Fitting a minibinder to a polar helical surface

A surface rich in glutamine, serine and threonine poses a chemical problem: its side chains already hydrogen-bond with water, and a binder must compensate for the water it displaces. The site on this target, a DUF3813 domain-containing protein from Bacillaceae, was such a surface, mostly helical and dotted with nonpolar side chains.

Target sequence: MANRHFQLAREAVEKAQQMAASGQTDLQNQIEIATNNLSAAFHQSTSAEKEQLTSYQQTIQELSHESSNKPF

Starting 86-residue minibinder: SNANLSPEEEEARDKRVMLWFPIIRLRTKLFKIKDAGKASDETLEEIRKSILSIRKIARKNGFKNVIKDAEGLLDLLERIKEMLAQ

All structures and binding effects described here were computed, and none was measured. Each design carried one edit to the parent, meaning the best design up to that point.

1. F31V shrank a side chain on binder helix 1 that had rested against the target's Gln28, Ser67 and Ser68. The edit was predicted to be strongly beneficial, and this design became the parent. Valine kept Gln28 and Ser68, while binder Lys32 also settled against Gln28. A compact side chain probably fitted here more easily than a ring.

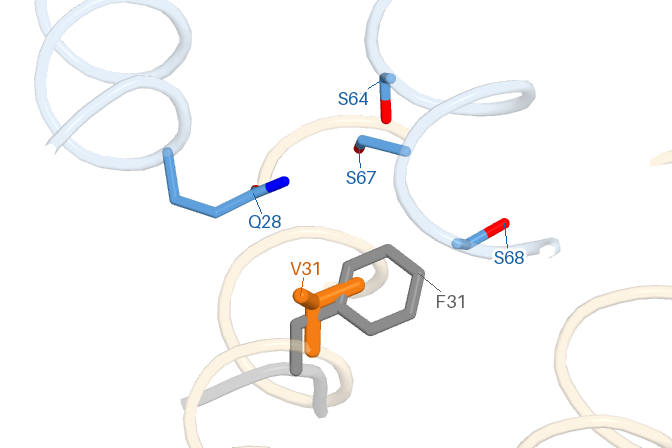
F31V beside target Gln28, Ser67 and Ser68, with the old side chain gray, the new one orange and target residues blue. In every panel, a dashed line is a polar contact in that particular model; some don't hold up in repeat predictions, and the text doesn't count them.

2. R13W replaced a helix 1 arginine that only grazed target Phe42, Lys50 and Thr54. The predicted effect was deleterious. Tryptophan lay against Thr54 alone, perhaps too little burial to justify a large ring in place of a well-solvated charge.

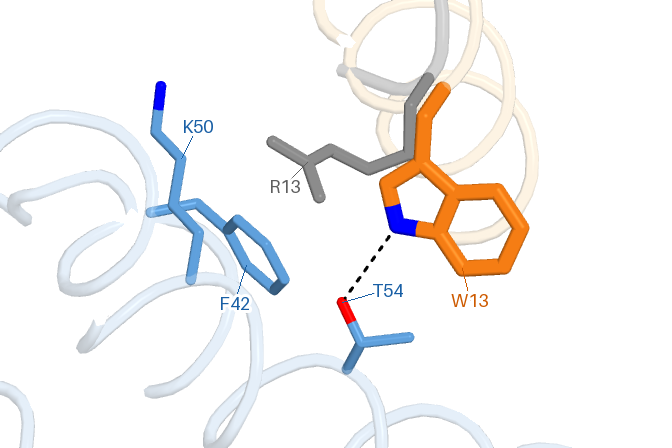
R13W with target Phe42, Lys50 and Thr54.

3. I24L moved the branch point of a helix 1 side chain nestled against target Thr35, Ile60, Gln61 and Ser64. It was predicted to be neutral, so the parent stayed. Leucine kept all but Ser64, and binder Arg27 replaced binder Asp69 in hydrogen-bonding to Gln61. Either aliphatic shape seemed acceptable.

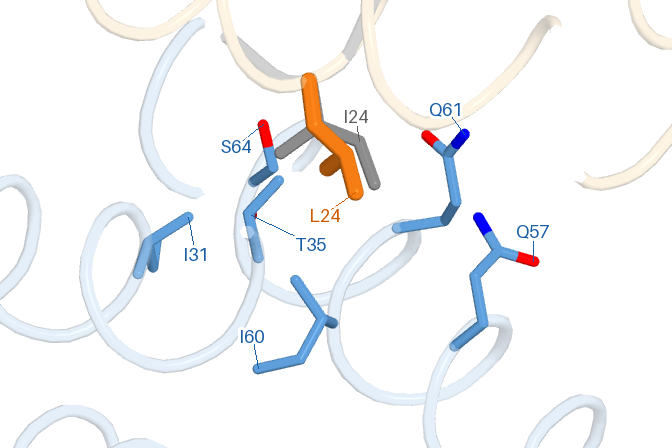
I24L among target Thr35, Ile60, Gln61 and Ser64.

4. T28H put a ring where a helix 1 threonine had hydrogen-bonded to target Gln28. The prediction was strongly deleterious. Histidine touched and hydrogen-bonded to both Gln28 and Glu32 of the target, but binder Lys32 lost its contact with Gln28 and its bond to target Asn29. The added bulk may have disrupted more than the new bonds repaid.

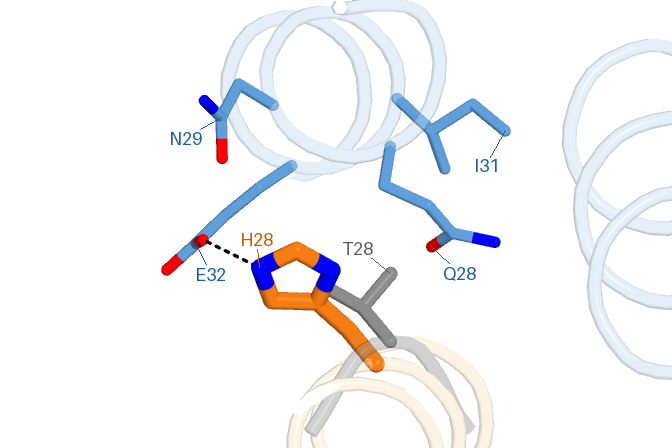
T28H near target Gln28, Asn29 and Glu32.

5. L76V shortened a helix 3 leucine that leaned on Phe72 in the target's terminal loop. This was predicted to be deleterious. Valine made no lasting target contact, probably because it could not reach the ring.

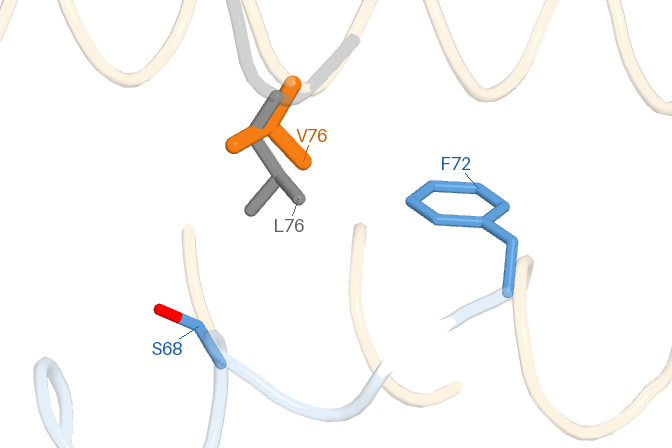
L76V with target Ser68 and Phe72.

6. R27L removed a helix 1 arginine that hydrogen-bonded to target Ser64 and lay along Ser64, His65 and Ser68. A strongly deleterious effect was predicted. Leucine touched both serines but lost the bond and His65, while binder Leu76, Arg79 and Ile80 all parted from target Phe72. Arginine may have helped position the target's tail against helix 3.

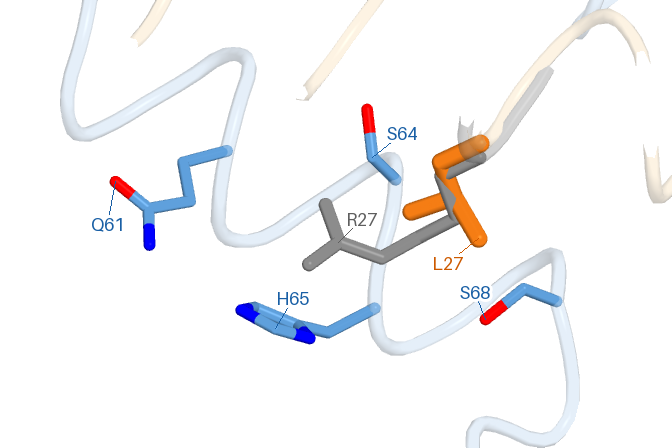
R27L beside target Gln61, Ser64, His65 and Ser68.

7. R27Q exchanged the same arginine, with its contacts to target Ser64, His65 and Ser68, for an uncharged polar residue. It too was predicted to be strongly deleterious. Glutamine bonded to the side chain and backbone of Ser64 and touched Ser68, yet also missed His65. Bonding to Ser64 was apparently insufficient without arginine's reach or charge.

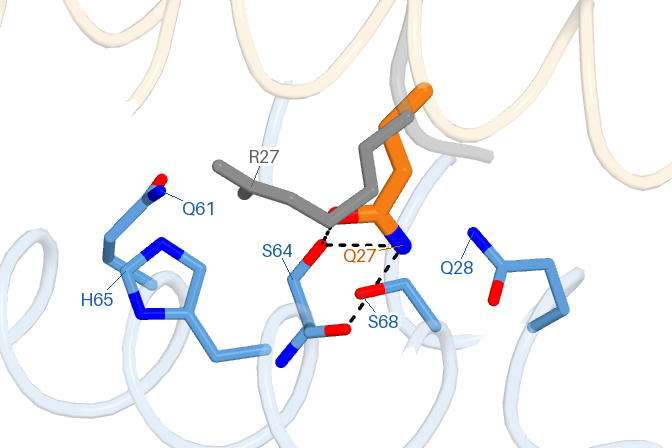
R27Q beside target Gln61, Ser64, His65 and Ser68.

8. M18Q made a helix 1 side chain polar where it rested on target Phe42. The edit came out neutral in the prediction and was not kept. Glutamine still met Phe42, suggesting that a similar length was enough.

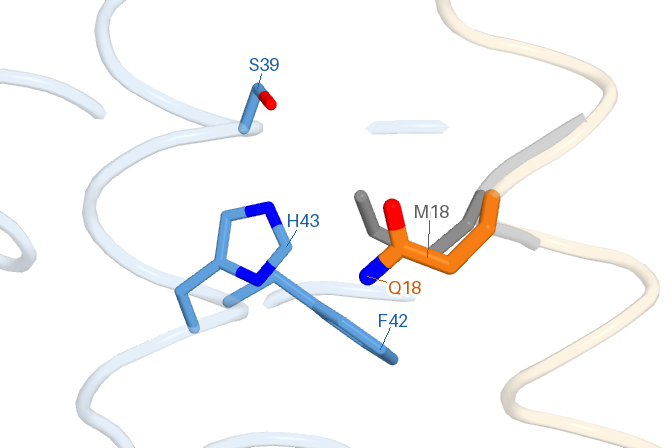
M18Q near target Ser39, Phe42 and His43.

9. F21H altered a helix 1 ring surrounded by target Thr35, Leu38, Ser39, Phe42 and Gln57. Its predicted effect was neutral, leaving the parent in place. Histidine retained the first four contacts and hydrogen-bonded to Gln57, although binder Asp14 and Met18 slipped off Phe42. The new bond may have offset the lost packing.

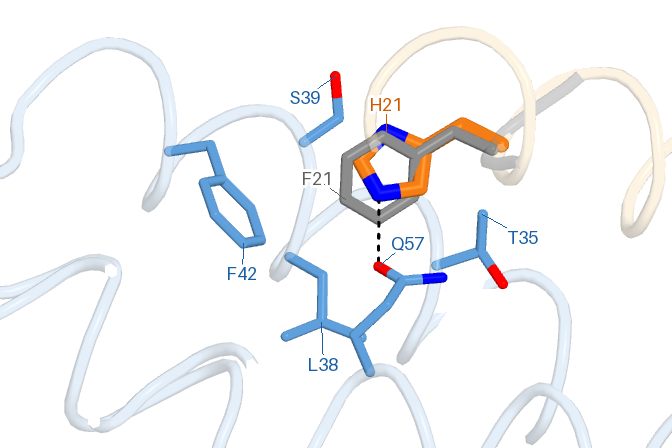
F21H among target Thr35, Leu38, Ser39, Phe42 and Gln57.

10. V31Q lengthened the helix 1 valine that touched target Gln28 and Ser68. The change was predicted to be deleterious. Glutamine kept only Gln28, which binder Lys32 no longer touched. Together with the phenylalanine result, this suggested a preference for a small nonpolar residue.

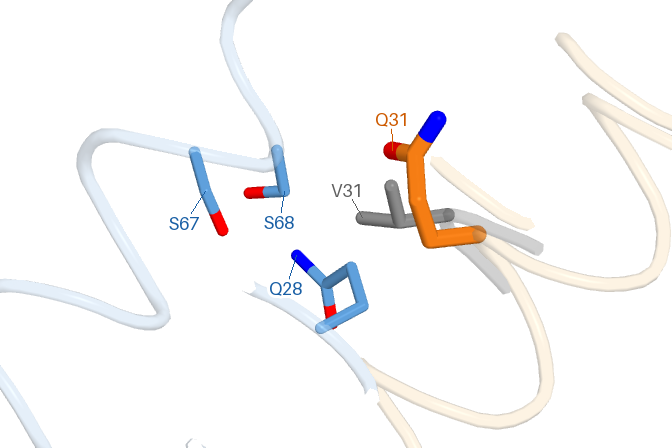
V31Q with target Gln28, Ser67 and Ser68.

11. W20R replaced a helix 1 tryptophan that lay against target Gln57 and Gln61 and hydrogen-bonded to the latter. Predicted to be beneficial, it joined F31V in the new parent. Arginine still lay against both glutamines and bonded to target Gln58. Further bonds linked the binder's Val17 backbone to Gln57 and its Arg27 to Gln61. A flexible hydrogen-bond donor probably suited this cluster of amides better than a rigid ring.

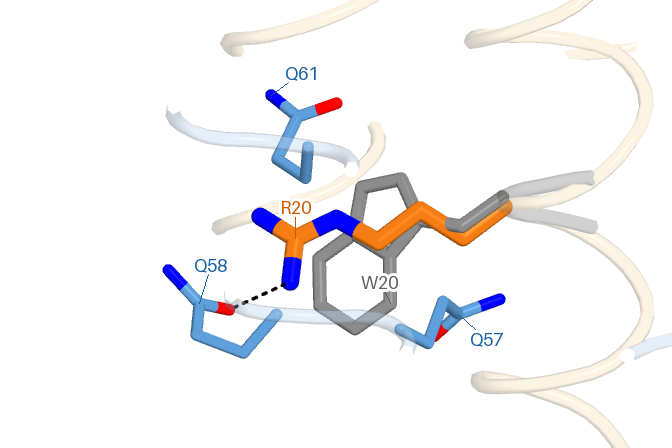
W20R beside target Gln57, Gln58 and Gln61.

12. M83F placed an aromatic ring where a helix 3 methionine met target Phe72. The computed outcome was neutral, and methionine stayed. Phenylalanine touched the same partner, so pairing two rings seemed to add little to ordinary nonpolar contact.

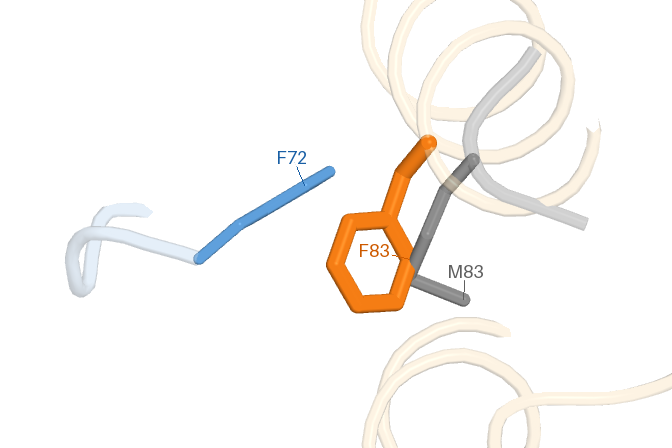
M83F with target Phe72.

13. F21P substituted proline for the helix 1 ring, which in this parent touched target Thr35, Leu38, Ser39 and Gln57. It was predicted to be strongly deleterious. No reliable bound arrangement emerged, so new contacts could not be assigned. Proline lacks both an aromatic ring and a backbone amide hydrogen, and probably disturbed packing and helix alike.

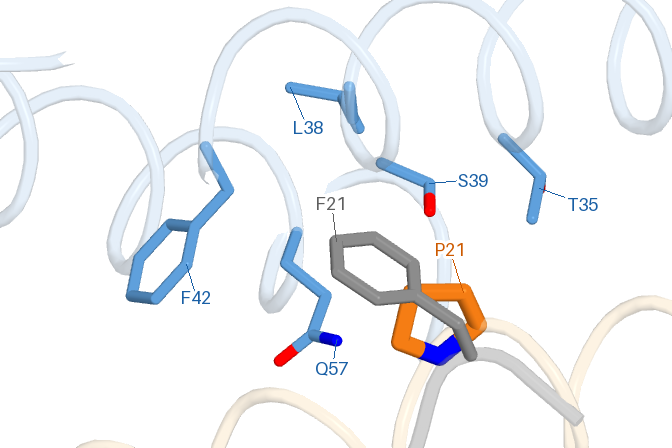
F21P laid onto the parent's pose, with target Thr35, Leu38, Ser39, Phe42 and Gln57.

14. E10K reversed the charge of a helix 1 glutamate that hydrogen-bonded to target Ser47. The reversal was predicted to be neutral and was not carried forward. Lysine only brushed Ser47, while binder Thr28 and Lys32 gained packing against target Gln28. The peripheral bond probably contributed little.

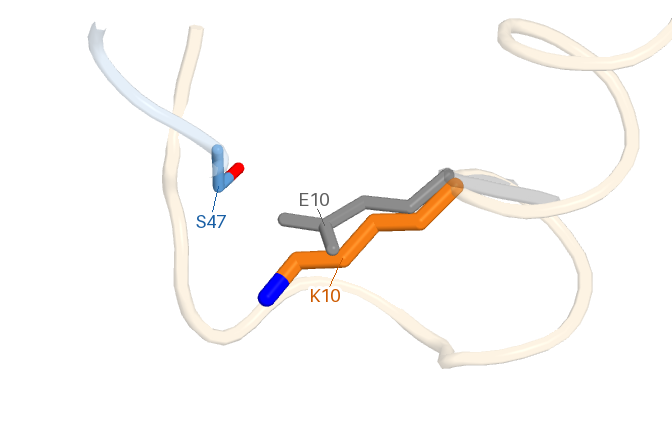
E10K near target Ser47.

15. K34W replaced a helix 1 lysine that bonded to the backbone of target Lys70 and touched Phe72. The prediction was neutral, and the parent stood. Tryptophan instead rested on Lys70, and bonds shifted elsewhere: binder Arg20 gained target Gln61, while binder Arg27 traded Gln61 for Ser68. Gains and losses may have balanced.

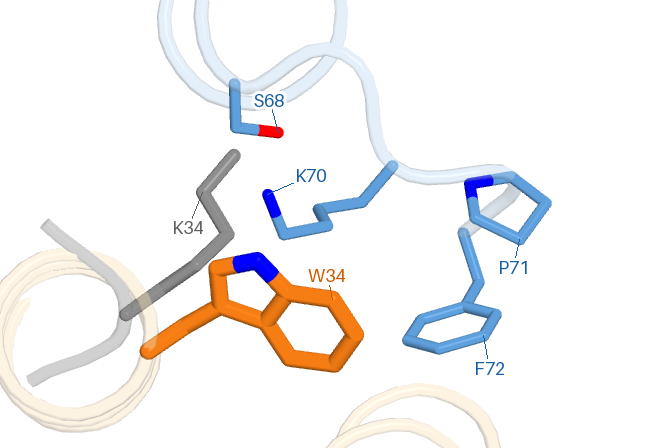
K34W with target Ser68, Lys70, Pro71 and Phe72.

16. D14S removed a helix 1 aspartate that touched target Phe42 and formed a salt bridge with target Lys50. This edit was predicted to be neutral and was left out. Serine kept only Phe42, which binder Phe21 now also reached. The salt bridge may have been worth little, or new contacts may have compensated.

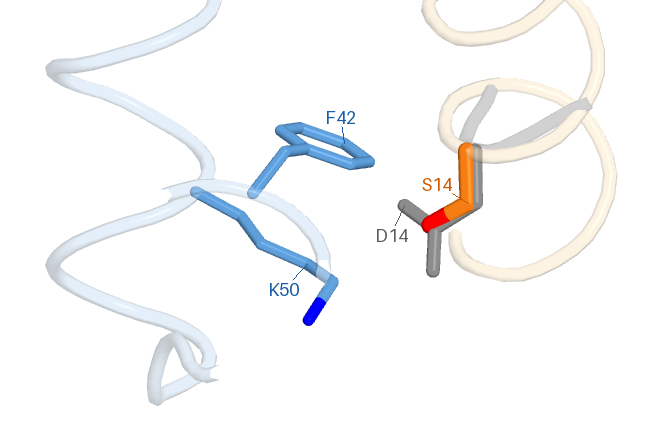
D14S beside target Phe42 and Lys50.

The best overall was design 11, which carried F31V and W20R and was predicted to bind far better than the start, with a confidently modelled interface.

Final sequence: SNANLSPEEEEARDKRVMLRFPIIRLRTKLVKIKDAGKASDETLEEIRKSILSIRKIARKNGFKNVIKDAEGLLDLLERIKEMLAQ

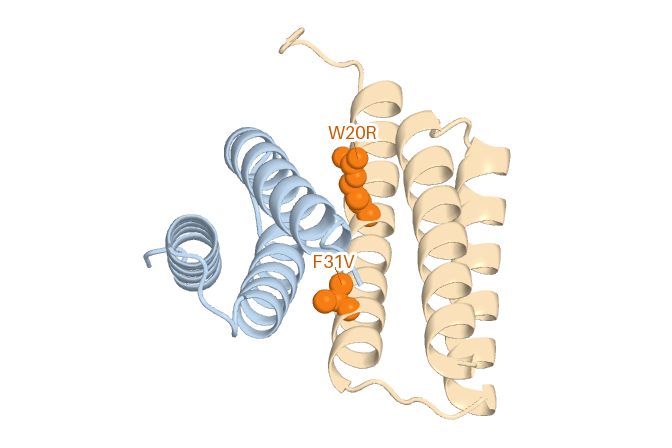
The final complex, with the target pale blue, the binder pale orange and the side chains changed by F31V and W20R as orange spheres.

The predictions favored a binder that laid helix 1 along the target's helical face and gathered Leu76, Arg79, Ile80 and Met83 of helix 3 around target Phe72. On the binder, the clearest preferences were compact nonpolar Val31, small polar Thr28, Arg27 reaching target His65, Arg20 among the target's glutamines, and leucine's length at position 76. At the center of the interface, position 21 accepted either aromatic ring tried and position 24 either aliphatic isomer. Positions 10, 14, 18, 34 and 83 each tolerated the one substitute tested.

The predictions disfavored larger residues at binder positions 28 and 31, tryptophan at 13, shorter uncharged residues at 27, valine at 76 and proline at 21. Extra hydrogen bonds alone were a poor guide to predicted binding, and side chains seemed to fare best when they fitted the available space and preserved their neighbors' contacts.